# A helical minibinder against ribonuclease VapC

The starting design is a 73-residue minibinder that rests mainly through its fourth helix on ribonuclease VapC from Actinomycetes.

Target sequence: MIVIVADTSALLASVDESHPAMEASRSVLEHAGLIVLSPLVLAEADHLLRRIAGAAVRQEFLDGIVEETRRGRVKLPEITGDVMAASRGVMRRYGALDLDLADAVNVVLASEFRTDAVLTFDRRDFRSIRPLTAHKTFRILPDDM

Starting binder: MNFFERYAPAVEPNPALQEVSDEIRSIYERDGSISGEDAARLERLLREAGRASDESRDIAKILKIFVLYAQKD

Modelled complex:
């Protein structure tokens, strides 16, 4: 059982069962004990789904998030002022990566939930960032399974 | 629906995004995947082309997700 932080790319992959390359990512989501889902990532996923999917797919996605939250498998953590301050620190430290706020918040949330596991396809950025915990590197799923 | 068609929608009216989209399609049709070197280059091009407008930014993000999905394991 594993605690993971999910980013937007991985979350969007979970919407379409017709993507065989996404099977490993779906397996990680299915077997995770807790999925930490930033409200910023959720909002971004919803925004992009409006562009690429019909209303039914988008509604089913959001209803699924509600169900998984109710089951205790998804956590939508509070983005406090302290989280924001730490996130800006990450963005300044890694200025060359030009991180989006949502990425920086995920780095901070990984620390708050004491995990090095991130479910993402954005390998290059997360290989470049040191976790804020004692972990030396992020475990980038599904690649590092 | 194939992977590219789902995440590389019609690109209007940004010529720079159209060029990148065409290159992504060409590489994927040729190779069935995108190398790490090509993916890094395409991501930089998408970031630059996406600065033209909010619409360009959204399209560039969608195309980036496709590039990341198509990248070799």
């Amino acid at each position: 059982m594993i605690v993971i932080v999910a980013d937007t790319s991985a979350l969007l992959a979970s919407v379409d069962e017709s993507h065989p390359a996404m099977e490993a990512s779906r397996s990680v989501l299915e077997h995770a004990g807790l999925i930490v889902l930033s409200p910023l990532v959720l909002a971004e996923a919803d925004h992009l789904l409006r562009r690429i999917a019909g209303a039914a797919v988008r509604q089913e996605f959001l209803d699924g998030i509600v169900e998984e939250t109710r089951r205790g498998r998804v956590k939508l953590p509070e983005i406090t002022g302290d989280v924001m301050a730490a996130s800006r620190g990450v963005m300044r430290r890694y200025g060359a990566l030009d991180l989006d706020l949502a990425d920086a918040v995920n780095v901070v949330l990984a620390s708050e939930f004491r995990t090095d596991a991130v479910l993402t396809f954005d390998r290059r950025d997360f290989r470049s960032i040191r976790p804020l915990t004692a972990h030396k590197t992020f475990r980038i799923l599904p690649d590092d399974m | 629906m194939n992977f590219f068609e789902r995440y590389a929608p019609a690109v209007e009216p940004n010529p720079a995004l159209q060029e990148v989209s065409d290159e992504i399609r060409s590489i994927y049709e040729r190779d069935g995947s995108i190398s790490g070197e090509d993916a890094a280059r395409l991501e930089r091009l998408l970031r630059e082309a996406g600065r033209a407008s909010d619409e360009s930014r959204d399209i560039a993000k969608i195309l980036k997700i496709f590039v990341l999905y198509a990248q070799k394991d």

Along helix 4, binder Glu55, Asp58, Ile59 and Ile62 meet the target stretch bearing His47, Arg51 and Ile52. Binder Lys61 and Lys64 pair with target carboxylates, while Leu68 and Tyr69 lie against target Phe121. Helix 1 adds Tyr7 beside target Ile52, and helix 3 adds Glu43 beside target Arg124.

All structures and binding outcomes here are computed predictions, not experimental measurements. Each step makes one or two replacements in the incumbent, the top-ranked design at that point.

## The charged side of helix 4

Step 1, D58S, ranks level with the incumbent, which stays. Serine keeps the aspartate's hydrogen bond to target His47 but no longer rests against that residue. Elsewhere, binder Ile62 leaves target Arg51, and Tyr69 loses its bond to the backbone of target Ala13. A small hydrogen-bonding side chain appears sufficient at 58.

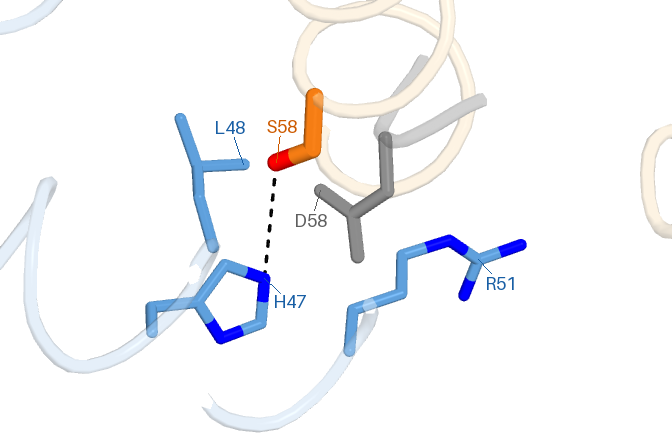
D58S beside target His47, Leu48 and Arg51, with the old side chain gray, the new one orange and target residues blue. The close-ups each come from a single predicted structure, whose polar contacts are dashed; the text goes by what most predictions agree on, which may be fewer bonds.

Step 2 tries K64Y, and predicted affinity holds steady. Lys64 forms a salt bridge with target Asp122, which tyrosine only grazes. The bridge seems dispensable, perhaps because such pairs often gain little over staying hydrated. Lysine remains.

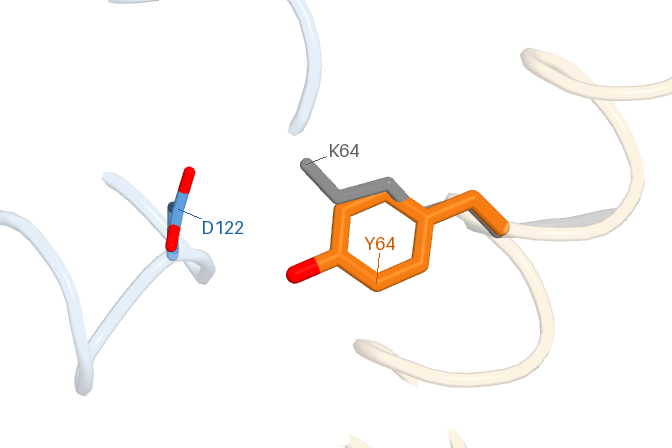
K64Y beside target Asp122.

Step 3 combines K61F and A70K, for a predicted loss. Lys61 bridges target Glu44 and Asp100, whereas Ala70 has no lasting contact. The variant cannot be placed reliably, so its contacts are unknown. Phenylalanine would leave those carboxylates without their partner, a plausible cost, but the lysine at 70 could also be responsible. Both are dropped.

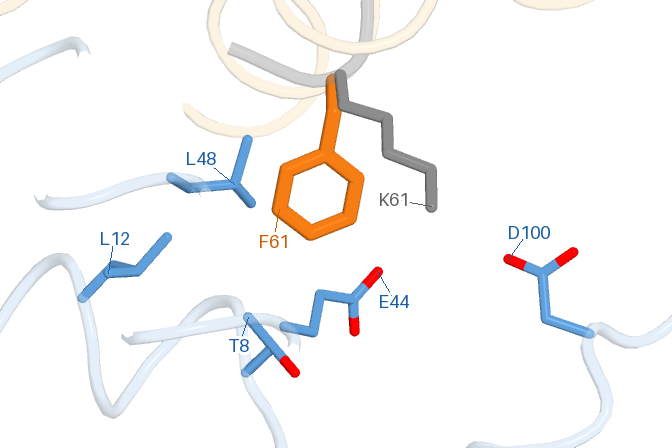
K61F among target Thr8, Leu12, Glu44, Leu48 and Asp100.

## Helix 3 and the neighboring helix 4

In step 4, E43G leaves the ranking essentially unchanged and is set aside. Glu43 pairs with target Arg124 but also sits near the like-charged Asp122. Glycine removes attraction and repulsion together, and the two may roughly cancel.

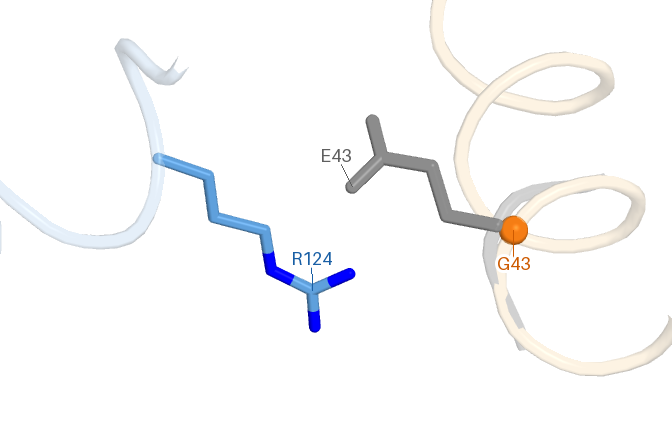
E43G beside target Arg124.

Step 5 pairs R47M with R51Q, bringing neither predicted gain nor loss. Both binder arginines skim target Asp98, and Arg47 also brushes Leu97; their replacements make no persistent contact. Binder Met1 and Tyr7 gain hydrogen bonds to target Ser18 and Leu12, while the Lys61 bridge to target Asp100 and the Tyr69 bond to target Ala13 disappear. The arginines look peripheral, and the incumbent stands.

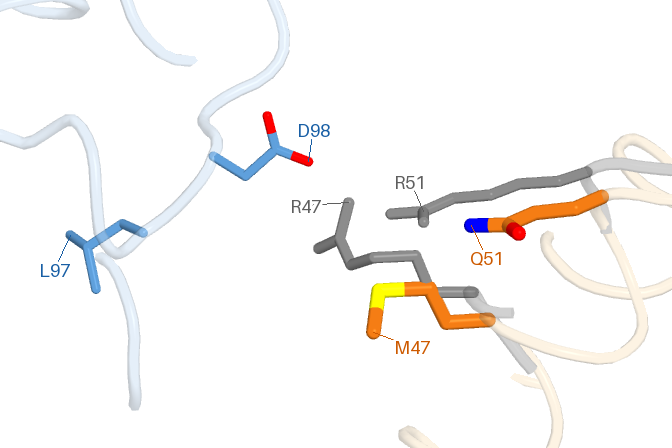
R47M and R51Q near target Leu97 and Asp98.

With D58E and K64T in step 6, predicted affinity falls. The original residues engage target His47 and Asp122, respectively, but the variant yields no trustworthy binding arrangement. Since step 2 tolerates losing the Lys64 bridge, the longer glutamate may fit poorly at 58. Alternatively, threonine, branched close to the backbone, may unsettle the helix. Neither is kept.

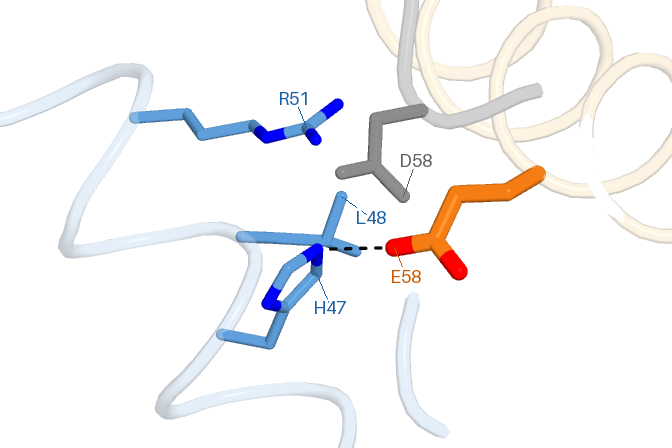
D58E beside target His47, Leu48 and Arg51.

## The rim of the interface

Step 7, Q71W, makes no appreciable difference to the ranking. In the loop after helix 4, glutamine brushes target Arg123, and tryptophan settles against it, as aromatic rings often do with arginine. Binder Ile59 meanwhile loses touch with target Arg51, possibly offsetting any benefit. Gln71 stays.

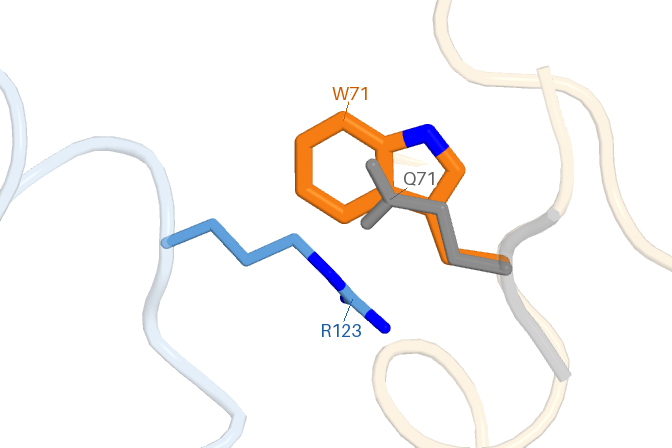
Q71W beside target Arg123.

Step 8 introduces E43K and R47L, and the variant ties with the incumbent without displacing it. Reversing the charge at 43 exchanges a bridge to target Arg124 for one to Asp122 and removes the repulsion. Leu47 merely skims target Asp98. Together with step 4, this suggests that the mixed-charge patch has little preference at 43.

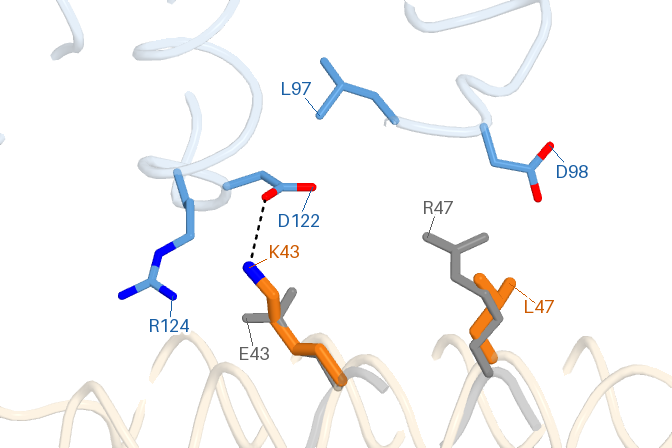
E43K and R47L with target Leu97, Asp98, Asp122 and Arg124.

For K72R in step 9, predicted affinity is flat. Neither side chain holds on to the target from this loop position, and the charge is conserved. Binder Ile59 again parts from target Arg51, without evident cost. Lys72 is retained.

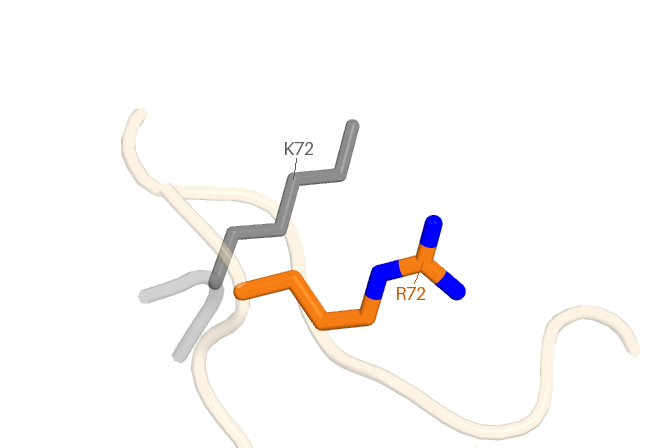
K72R, with no target residue near enough to draw.

## Outlying positions on the binder

Step 10 makes N2S and D54E, and the design ranks better. Neither position, in the N-terminal loop or in helix 4, engages the target consistently before or after, and binder Lys61 even loses its bridge to target Asp100. The contacts do not explain the predicted gain. Glutamate favors helices more than aspartate does, which might help, but neither replacement is tested alone. Both enter the new incumbent.

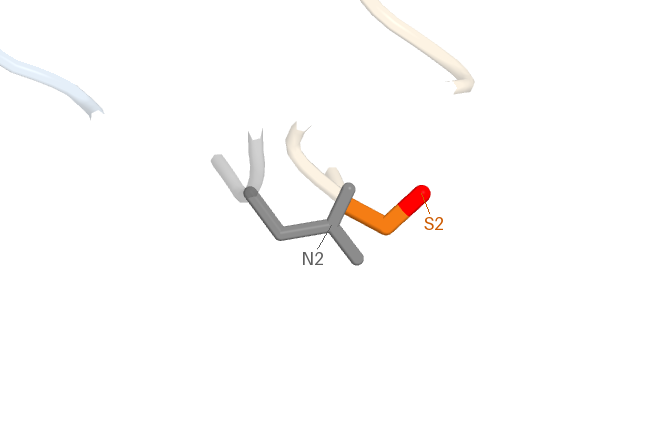
N2S, with no target residue near enough to draw.

Step 11, A40V, produces a draw. From helix 3, alanine just reaches target Arg124, while the larger valine sits against it. Extra nonpolar contact with this flexible, charged side chain apparently adds little, and Ala40 remains.

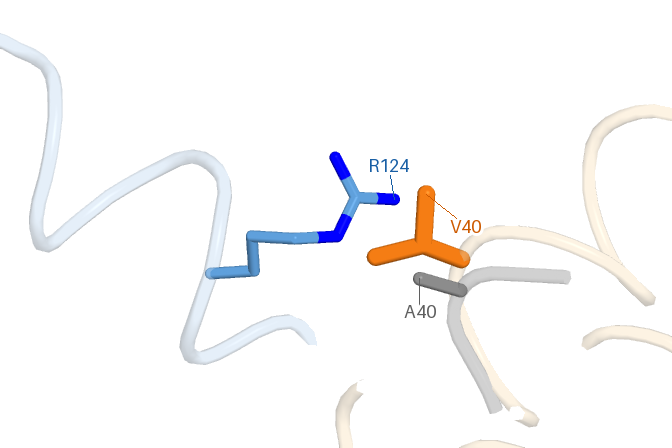
A40V beside target Arg124.

In step 12, A70V raises predicted affinity and is carried forward. Like alanine, valine has no stable contact with the target. However, binder Lys61 recovers its bridge to target Asp100, and Ile62 now meets target Leu48. The effect is presumably indirect, perhaps a small adjustment in how helix 4 is seated.

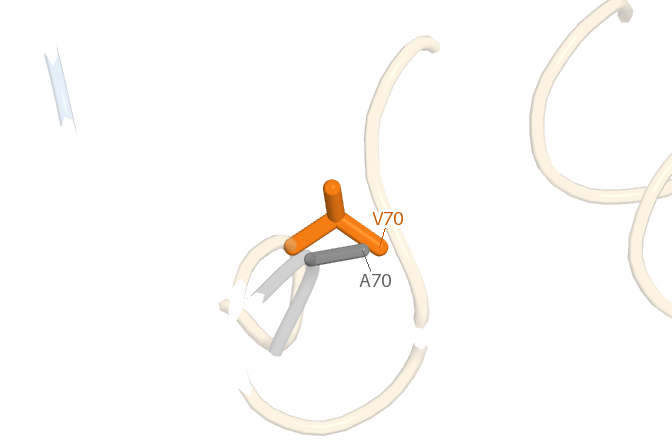
A70V, with no target residue near enough to draw.

## Helix 1 and the target's Asp16 loop

Step 13 couples R6E with Y7N and ranks worse, so both are discarded. In the incumbent, Arg6 lightly touches target Asp16, Ser18 and Ile52, while Tyr7 hydrogen-bonds to Asp16 and leans on Ile52. Glu6 disengages. Asn7 stays against Ile52 and bonds to its backbone, but gives up Asp16.

Binder Phe3 moves from target His19 and Met22 to Asp16, Phe4 meets target Leu12, and the Gly36 backbone loses its bond to target Arg124. Either removing tyrosine or introducing negative charge near Asp16 could underlie the predicted loss.

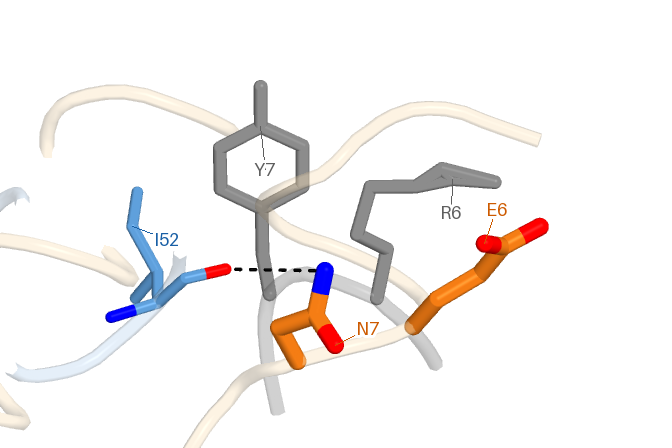
Y7N and R6E near target Ile52, with the old binder overlaid on the new pose.

Step 14, Y7R with L68M, brings a large predicted loss and is rejected. Methionine preserves leucine's contacts with target Phe121 and Asp122 and its backbone bond to Arg123. Arg7, however, loses the bond to target Asp16 and only grazes Ile52. The binder repositions, again losing Phe3's contacts with target His19 and Met22 and Gly36's bond to target Arg124. This pattern points toward Tyr7, whose ring and hydroxyl suit a partly nonpolar, partly polar site, although methionine is not cleared.

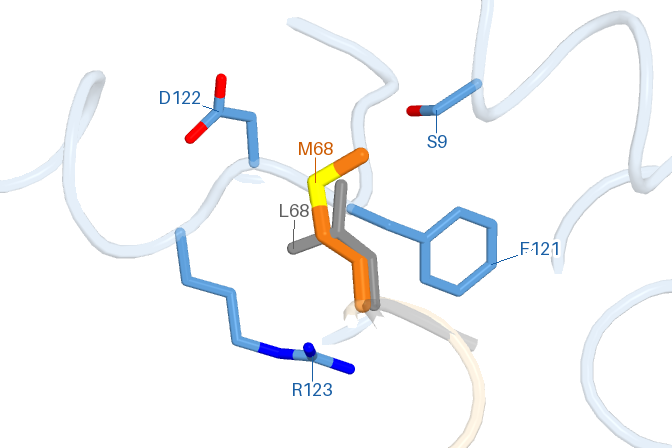
L68M among target Ser9, Phe121, Asp122 and Arg123.

## The center of helix 4

With I65S in step 15, predicted affinity rises sharply, and the variant becomes the incumbent. Isoleucine presses against target Ser9; serine instead hydrogen-bonds to His19 and touches Phe121. The binder reseats, with Arg6 meeting target Ser18 and bonding to the Ile52 backbone, and Asp58 reaching target Leu48. Binder Phe3, Gly36 and Ile59 give up target Met22, Arg124 and Arg51, respectively. A small polar side chain probably relieves crowding while giving the histidine a partner.

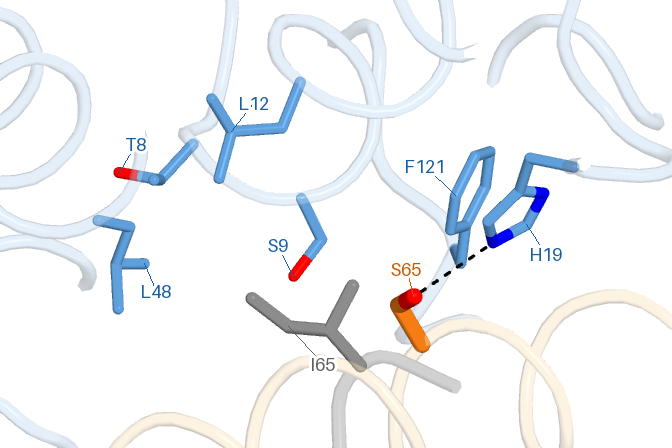
I65S among target Thr8, Ser9, Leu12, His19, Leu48 and Phe121.

Step 16 applies E55D and I62Y, and the design ranks far worse. Asp55 keeps glutamate's contact with target Arg51 and adds a salt bridge. Ile62 rests on target Ile52, whereas Tyr62 also reaches Ser9, Leu12 and His19 and hydrogen-bonds to Asp16.

Yet the binder is displaced. Its Phe3 leaves target Ser18 and His19 for target Phe61 and Glu68, Arg6 leaves target Ser18, and the Phe4 backbone bonds to target Arg26. The bulky tyrosine may crowd out helix 1, though Asp55 could contribute. Added local contacts evidently do not guarantee a better fit, and neither replacement is kept.

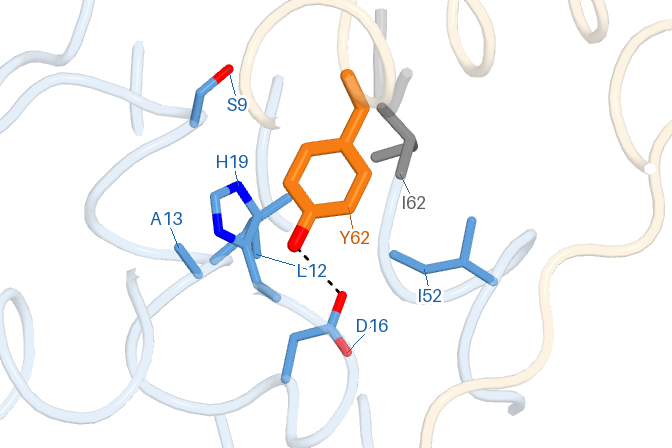
I62Y among target Ser9, Leu12, Ala13, Asp16, His19 and Ile52.

## What the target asks of a binder

The best design overall carries N2S, D54E, A70V and I65S. It ranks far better than the start, and its interface is predicted with confidence.

Final binder: MSFFERYAPAVEPNPALQEVSDEIRSIYERDGSISGEDAARLERLLREAGRASEESRDIAKILKSFVLYVQKD

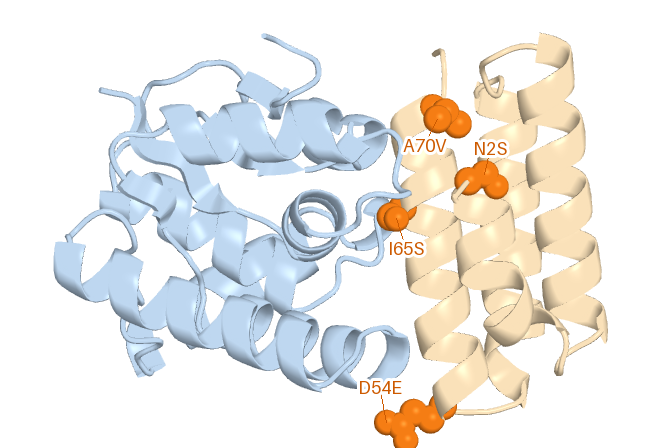
The final complex, with the target pale blue, the binder pale orange and side chains that differ from the start as orange spheres.

The predictions favor an interface carried by helix 4 and supported by helix 1. The clearest preference is for small, polar serine over isoleucine at binder position 65, facing target His19 and Phe121. Around it, compact, nonpolar Ile62 meets target Ile52, Phe66 and Tyr69 cover target Pro20, and Leu68 and Tyr69 flank target Phe121. The backbones of binder Leu68 and Gln71 bond to target Arg123.

Complementary charges complete helix 4: Glu55 and Asp58 face target Arg51, Asp58 also bonds to His47, and Lys61 pairs with target Glu44. On helix 1, the favored set is aromatic Phe3 against target Ser18 and His19, Arg6 reaching the target Ile52 backbone, and Tyr7 spanning target Asp16 and Ile52. Ser2, Glu54 and Val70 accompany predicted gains without direct contact.

The predictions argue against removing Tyr7, placing aromatic bulk at 61 or 62, or lengthening Asp58, although each warning comes from paired replacements. Adjusting rim charges or enlarging side chains beside target Arg123 and Arg124 brings no clear predicted benefit.